User: An arginine on a strand, with leucines nearby and a proline-bearing loop just beyond it, marks this site on a cysteine desulfurase from Lactobacillaceae. The binder is a nanobody.

Target sequence: MAFQKLVQVDGDSKSYEINAKIKKYSLLDLGFVKTNNGVYNLERSLDPTSPYNQGIKLKVSVSKDLDGLKMSTVTGNGLRAVNIFKREEDQPLVEQYHYLLNSLIDREVLKVHA

Starting nanobody: EVQLQASGGGLVQAGGSLRLSCAASRSVSSFYQTGWYRQAPGKQRELVASITAFGRTYYPDSVKGRFAISRDNAENTVYLQMNSLKPEDTAVYYCNTIYGLNKNFWGQGTQVTVSS

Structure prediction before any mutation:
Amino acid sequence: MAFQKLVQVDGDSKSYEINAKIKKYSLLDLGFVKTNNGVYNLERSLDPTSPYNQGIKLKVSVSKDLDGLKMSTVTGNGLRAVNIFKREEDQPLVEQYHYLLNSLIDREVLKVHA
Amino acid sequence: EVQLQASGGGLVQAGGSLRLSCAASRSVSSFYQTGWYRQAPGKQRELVASITAFGRTYYPDSVKGRFAISRDNAENTVYLQMNSLKPEDTAVYYCNTIYGLNKNFWGQGTQVTVSS
């Protein structure tokens, strides 16, 4: 998938965009990893019982120039998108997803699109 | 960097109780997830309790109803209350946290030995 200015994760009712106030130090402090190509990546399992990065994950990428966003919920191997909003048994995953997004919003990385 | 100091282990008779403490160098309210794990000789490390940032707790069936995880934000400490201990609970216990959103830290282990 390509970087976008506006992203809506499959099944989410809200869309998100990069906050204009975004800072590189906030990304690193939150645990994003900068790639050789300058992209900032966060990949975090939504499984509340695993300390390891296993199970369904949130993936977030911020472009080198801090103006492009990728965001999806995926299988543990990262190869397939998963809609975490369909099944009642996935509510714990949705709770963790919202925590991650709220943390990104509180640190002025993302904002909810009005 | 998060430093975690686990303590409270020891020798206890079967049926007894222990409380493990995991003191953190950062506010525990900043932790995405915190857990207690144990590893007996020759076995894989296994989860015994976890707590999310929202306070939701999880336990495997082997300890459910006997172990309780909690956190004290004022003391920057996560606790594991272990009751009705059995010899099969004998292991080294480790605390772990995910700080920020992706930074994984482990404390040193504390030995728990349950005699029959």

How do the two meet?

Advisor: That arginine is the target's Arg44. The nanobody's CDR3 lies near it, CDR1 and CDR2 reach the target helix carrying Glu95, Gln96 and Tyr99, and framework residues cover the target loop around Pro51. Numbering is sequential along each chain, with no antibody scheme. All structures and outcomes here are computed, not measured, and each effect reflects how a model rates the predicted interface.

User: With the starting design as the baseline, what does N96W do in CDR3?

Advisor: N96W is expected to help. The binder's Asn96 only grazes target Pro51, whereas tryptophan lies against the target's Thr49, Ser50 and Pro51. Binder Gln33 also gains a hydrogen bond to target Gln96. A broad ring probably covers this loop better than a short amide can. The mutation joins the baseline.

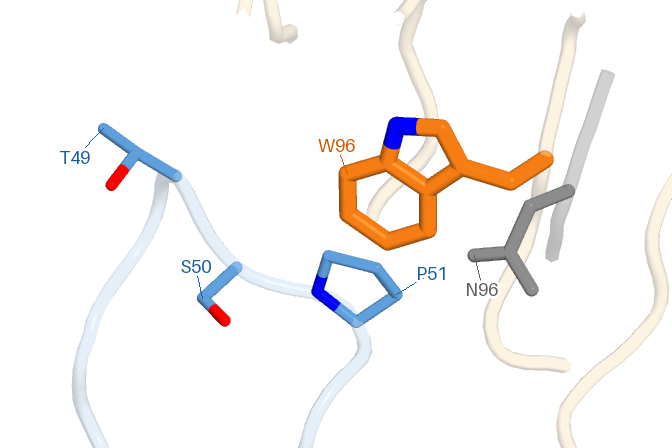
N96W beside target Thr49, Ser50 and Pro51, with the old side chain gray, the new one orange and target residues blue. In every panel, a dashed line is a polar contact in that particular model; the description keeps to bonds found in a majority of the models.

User: What about Y32R, in CDR1?

Advisor: This variant is less likely to bind, by the model. Binder Tyr32 sits among the target's Arg44, Gln96, Tyr99 and Leu100, and hydrogen-bonds to Gln96 and the Ser45 backbone. Arginine keeps those bonds but gives up the packing against Arg44 and Gln96. A positive charge near Arg44 may also be unwelcome. Tyrosine stays.

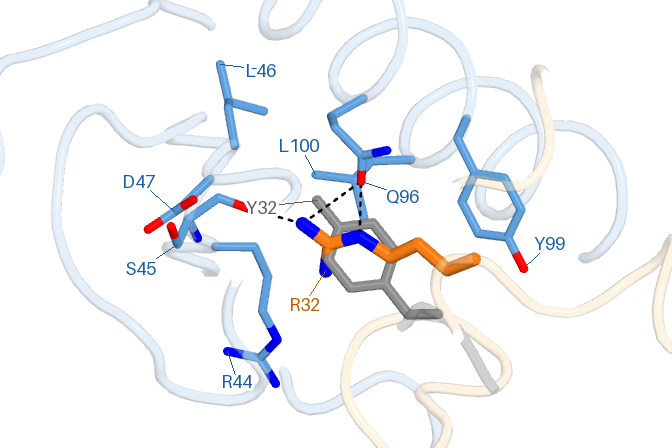
Y32R with target Arg44, Ser45, Gln96, Tyr99 and Leu100.

User: How does A53F fare in CDR2?

Advisor: It is expected to hurt. Alanine already touches target Tyr99, and phenylalanine finds no further partner, while binder Asn102 loses contact with target Leu42. The added bulk may shift the nanobody a little, so the baseline keeps alanine.

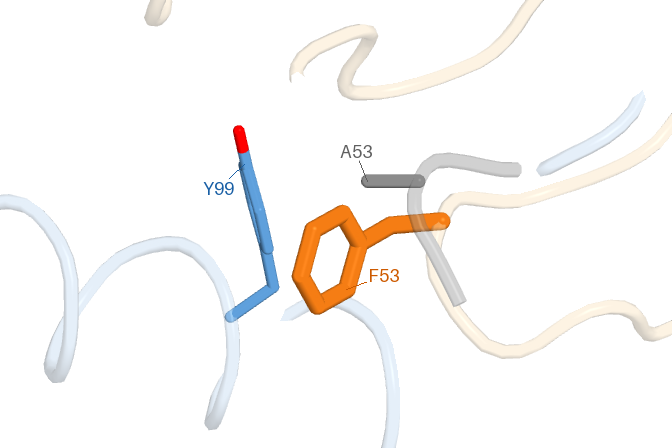
A53F next to target Tyr99.

User: And Y32F, which removes only the hydroxyl?

Advisor: The model finds it about as likely to bind as the baseline. Phenylalanine keeps the packing against target Arg44, Gln96, Tyr99 and Leu100 but loses the hydrogen bonds. This suggests that the ring matters more than the hydroxyl, although new contacts from binder Leu101 could be compensating. The mutation is not adopted.

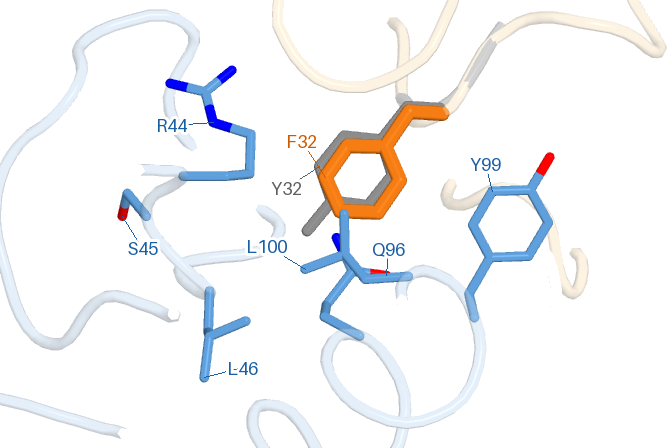
Y32F among target Arg44, Ser45, Gln96, Tyr99 and Leu100.

User: What happens with G100M in CDR3?

Advisor: By the model, the nanobody becomes more likely to bind. Glycine has no steady contact, while methionine reaches target Leu30. Next door, binder Leu101 gains a backbone hydrogen bond with Leu30 and contact with target Leu42, and binder Ile98 meets Arg44. Methionine plausibly adds hydrophobic cover and steadies a flexible loop. The baseline now carries N96W and G100M.

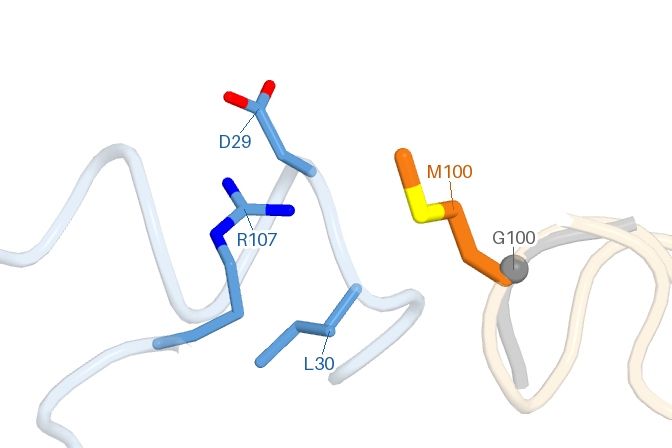
G100M near target Asp29, Leu30 and Arg107.

User: What does Y32R do on this baseline?

Advisor: Here it is expected to hurt badly. Arginine again keeps the hydrogen bonds to target Ser45 and Gln96 while losing the ring's packing against Arg44 and Gln96. Binder Ile98 also leaves Arg44, and binder Thr52 leaves Gln96. Those hydrogen bonds apparently cannot stand in for the ring, and the mutation is dropped.

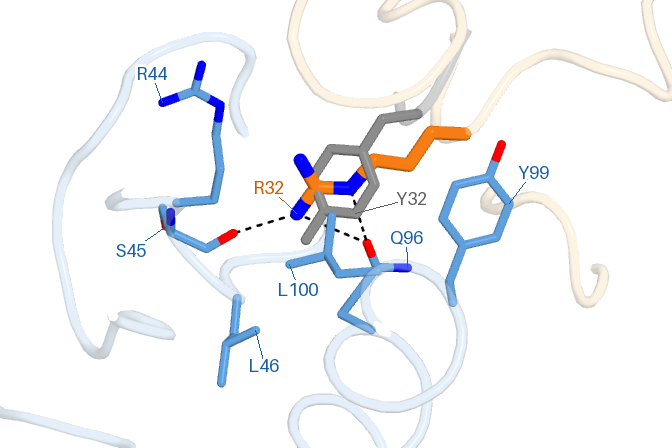
Y32R with target Arg44, Ser45, Leu46, Gln96, Tyr99 and Leu100.

User: How about F54I in CDR2?

Advisor: F54I makes the design more likely to bind, by the model. Phenylalanine touches the target's Glu95 and Tyr99, and isoleucine touches only Glu95. The contacts don't explain the gain, though a smaller, branched side chain might sit more easily against this helix. The baseline takes on F54I alongside N96W and G100M.

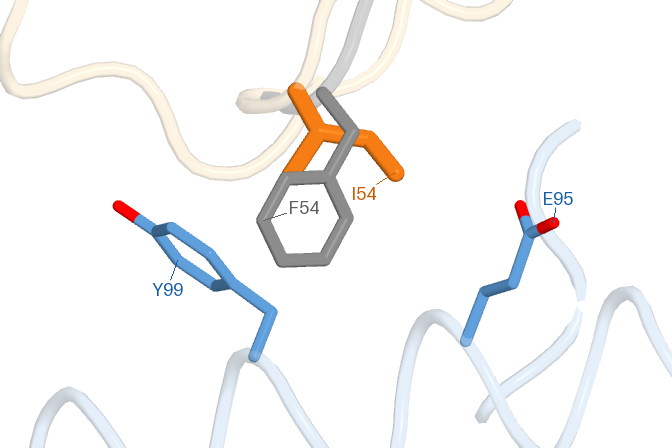
F54I beside target Glu95 and Tyr99.

User: What comes of L101K in CDR3?

Advisor: It is expected to hurt a great deal. Binder Leu101 nestles among the target's Leu30, Leu42, Leu100, Ser103 and Leu104, with its backbone hydrogen-bonded to Leu30 and Arg44. Lysine loses all this and merely brushes Arg44. Burying a charge among leucines is costly, which probably keeps it out of the pocket. Leucine remains.

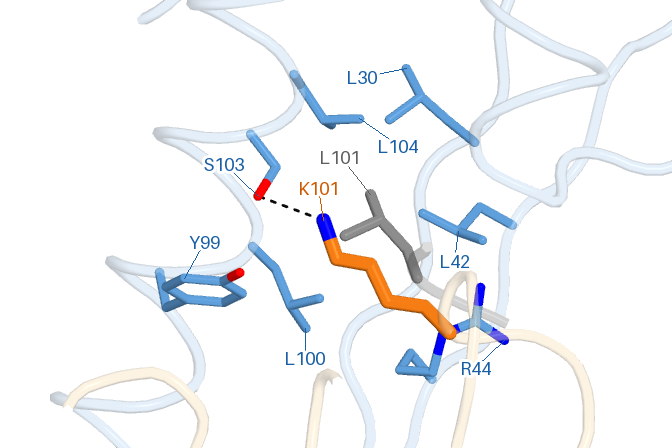
L101K with target Leu30, Leu42, Arg44, Leu100, Ser103 and Leu104.

User: And L101Y at the same position?

Advisor: That design is far less likely to bind, by the model. Tyrosine retains contact with target Leu30 and the backbone bond to Arg44, but misses the rest of the pocket, and binder Met100 loses Leu30. Together with lysine, this suggests a pocket suited to a compact aliphatic side chain. The baseline is unchanged.

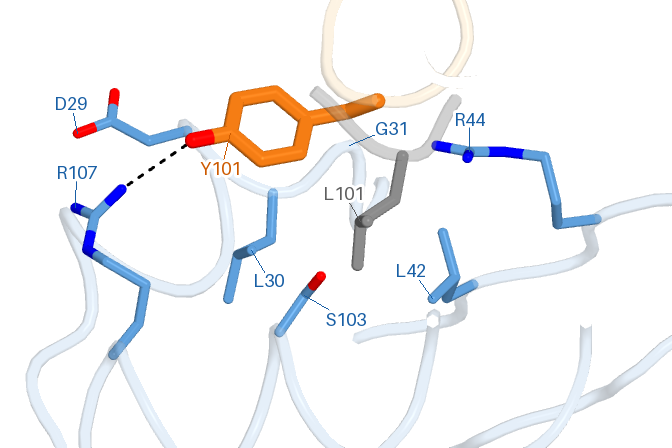
L101Y with target Leu30, Gly31, Leu42, Arg44 and Ser103.

User: What is the effect of the binder mutation S50F, in CDR2?

Advisor: The model expects it to hurt severely. Serine hydrogen-bonds to the backbone of target Pro48. Phenylalanine trades that for packing against target Pro48, Thr49 and Pro51, and binder Gln33 loses its bonds to the same loop's backbone. The ring seems to crowd a close polar fit, so serine is kept.

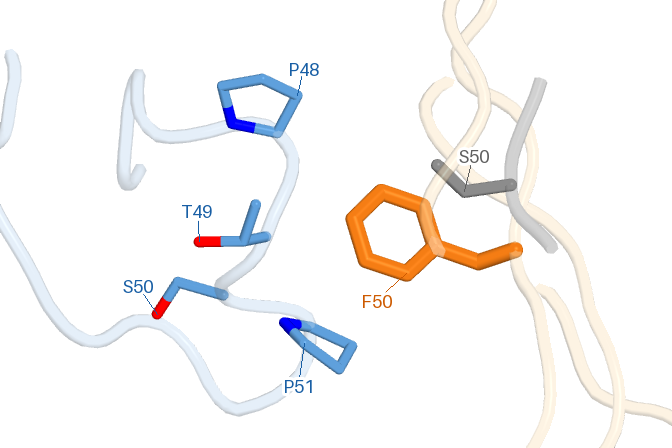
S50F against target Pro48, Thr49, Ser50 and Pro51.

User: Where does A53Y leave the design?

Advisor: Much less likely to bind, by the model, so it is set aside. Like alanine, tyrosine touches only target Tyr99, and binder Lys103 loses a hydrogen bond to the target Leu28 backbone. As with phenylalanine, bulk may be the trouble, but the contacts don't account for so large a drop.

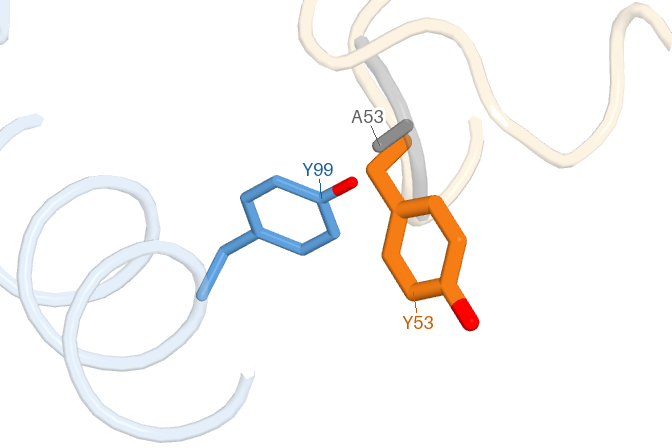
A53Y next to target Tyr99.

User: What about Y58Q, also in CDR2?

Advisor: Y58Q is expected to hurt considerably. Binder Tyr58 rests on target Pro48 and Thr49, and glutamine holds only Thr49. Binder Gln33 also loses its bond to the target Ser50 backbone. Aromatic rings stack well on proline, which a flexible amide probably cannot match. Tyr58 stays.

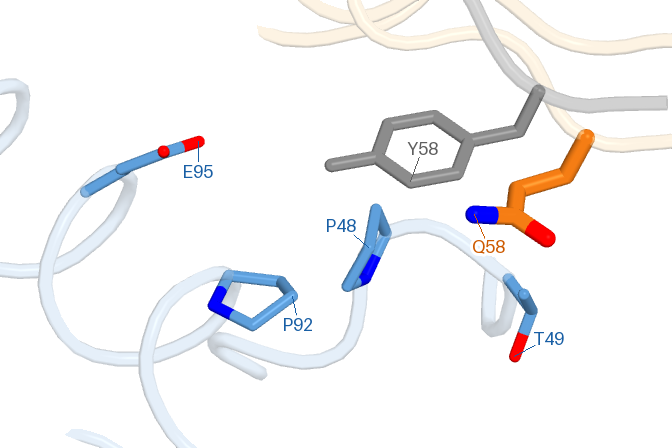
Y58Q with target Pro48, Thr49, Pro92 and Glu95.

User: How does the nearby R56Y turn out?

Advisor: By the model, the variant is far less likely to bind. Binder Arg56 forms a salt bridge with target Glu95. Tyrosine hydrogen-bonds to Glu95 and touches target Pro48 and Pro92, but binder Tyr58 loses Pro48. The charge pair appears to be worth more than the new packing, and arginine is retained.

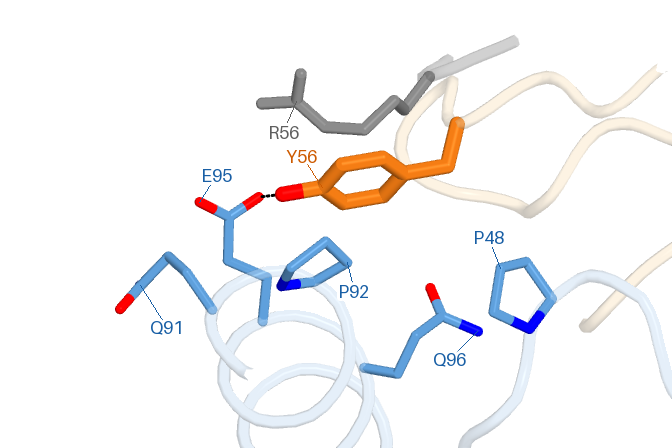
R56Y with target Pro48, Pro92, Glu95 and Gln96.

User: What does N102S do in CDR3?

Advisor: It is expected to hurt. Binder Asn102 hydrogen-bonds to target Arg44 and the Gly31 backbone, and lies against Gly31 and Leu42. Serine keeps only the Gly31 bond, and binder Lys103 loses its bonds to the backbone of target Leu28 and Asp29. Serine is probably too short to span the gap, so asparagine stays.

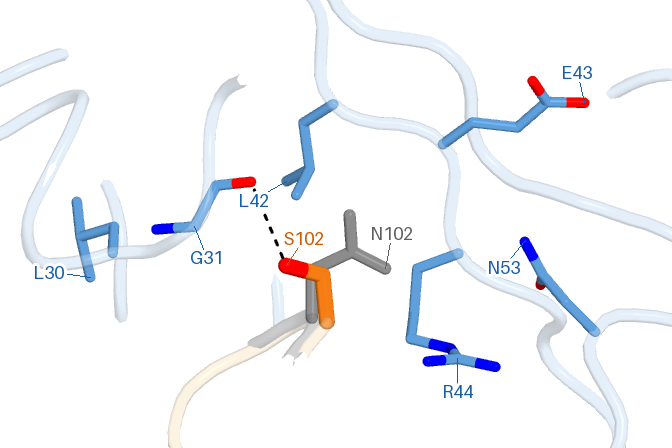
N102S with target Gly31, Leu42 and Arg44.

User: And A53S?

Advisor: The nanobody is less likely to bind with serine there, by the model. Contact with target Tyr99 persists and nothing else visibly changes, so the contacts offer no explanation. One inference covering serine and both aromatics is that this spot prefers something both small and nonpolar. Alanine remains.

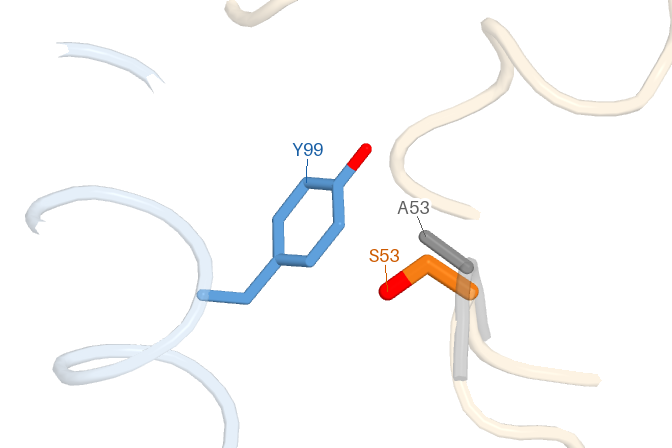
A53S next to target Tyr99.

User: What is the outlook for N104Y in CDR3?

Advisor: N104Y is expected to hurt. In the baseline, binder Asn104 only skims target Arg44 and Pro51, while tyrosine hydrogen-bonds to Arg44 and the Pro51 backbone. The contacts don't explain the decline, a reminder that extra hydrogen bonds need not improve a prediction. It is not carried forward.

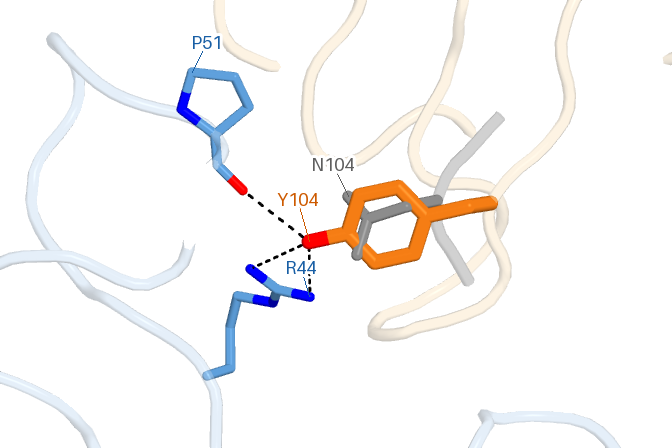
N104Y with target Arg44 and Pro51.

User: How does S50N fare in the binder's CDR2?

Advisor: It leaves the design much less likely to bind, by the model. Asparagine keeps serine's bond to the target Pro48 backbone, yet binder Gln33 and Trp96 both lose their hold on target Ser50. Since phenylalanine also disturbs Gln33, space here seems tight even for a polar replacement. The baseline keeps serine.

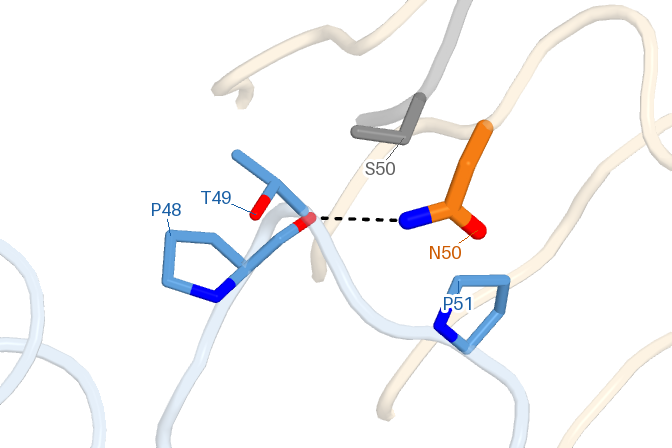
S50N beside target Pro48, Thr49 and Pro51.

User: What about N102E?

Advisor: The model expects N102E to hurt greatly. Glutamate might seem a natural partner for target Arg44, but only its backbone bonds to that residue, and asparagine's contacts with target Gly31 and Leu42 vanish. Binder Met100 also loses target Leu30, as does the Leu101 backbone. Glutamate's side chain cannot donate a hydrogen bond, which may unsettle the loop. It is left out.

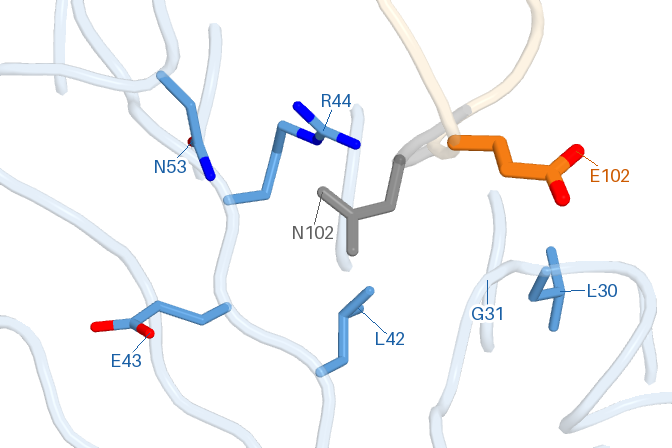
N102E with target Leu30, Gly31, Leu42 and Arg44.

User: And Y32D in CDR1?

Advisor: With aspartate, the design is far less likely to bind, by the model. It touches and hydrogen-bonds to target Tyr99 alone, abandoning Arg44, Ser45, Gln96 and Leu100. Neither charge tried here replaces tyrosine, whereas phenylalanine does, which points to a need for an aromatic ring. Tyr32 stays.

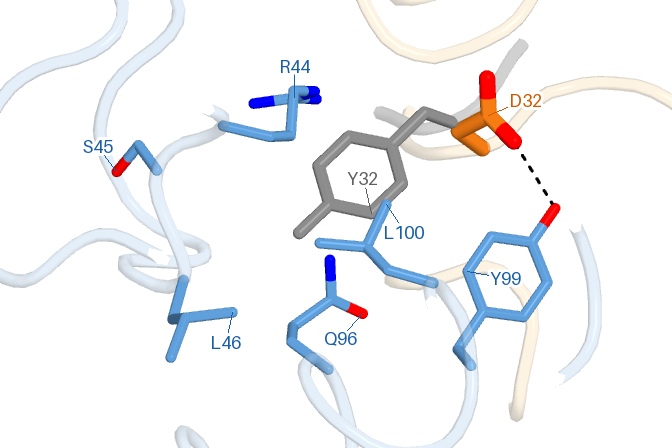
Y32D with target Arg44, Ser45, Gln96, Tyr99 and Leu100.

User: Which design comes out best overall?

Advisor: The one carrying N96W, G100M and F54I. By the model, it is far more likely to bind than the starting nanobody, and its interface is predicted with confidence.

Final sequence: EVQLQASGGGLVQAGGSLRLSCAASRSVSSFYQTGWYRQAPGKQRELVASITAIGRTYYPDSVKGRFAISRDNAENTVYLQMNSLKPEDTAVYYCWTIYMLNKNFWGQGTQVTVSS

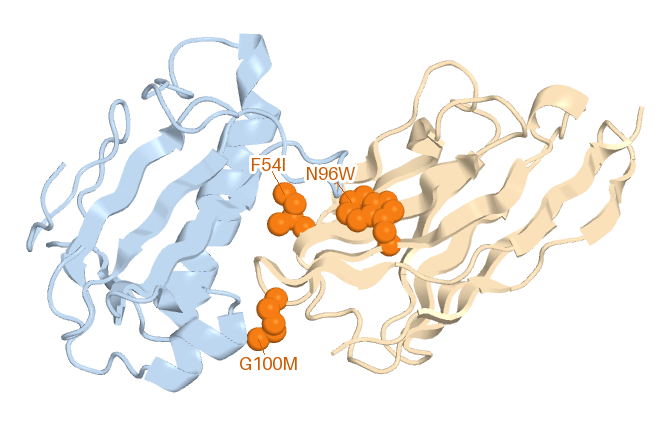
The final complex, with the target pale blue, the binder pale orange and side chains that differ from the start as orange spheres.

User: So what does this target want from a binder?

Advisor: The predictions favor a leucine at binder position 101 for the target's leucine-lined pocket, flanked by Met100 against target Leu30 and Asn102 bridging target Gly31 and Arg44. They favor an aromatic ring at binder position 32, between the target's Arg44 and Tyr99, with the hydroxyl apparently optional.

Along the target loop from Pro48 to Pro51, the model prefers broad rings at binder positions 58 and 96, and a small serine at binder position 50 that leaves Gln33 its backbone hydrogen bonds. Facing the target helix, it prefers Ala53, Ile54 and a positive Arg56 paired with target Glu95.

The predictions argue against charge at binder positions 32 and 101, tyrosine at 101 or 104, serine or glutamate at 102, anything larger than serine at 50, and bulk or polarity at 53. Above all, they disfavor new contacts that come at the expense of those the neighbouring residues already make.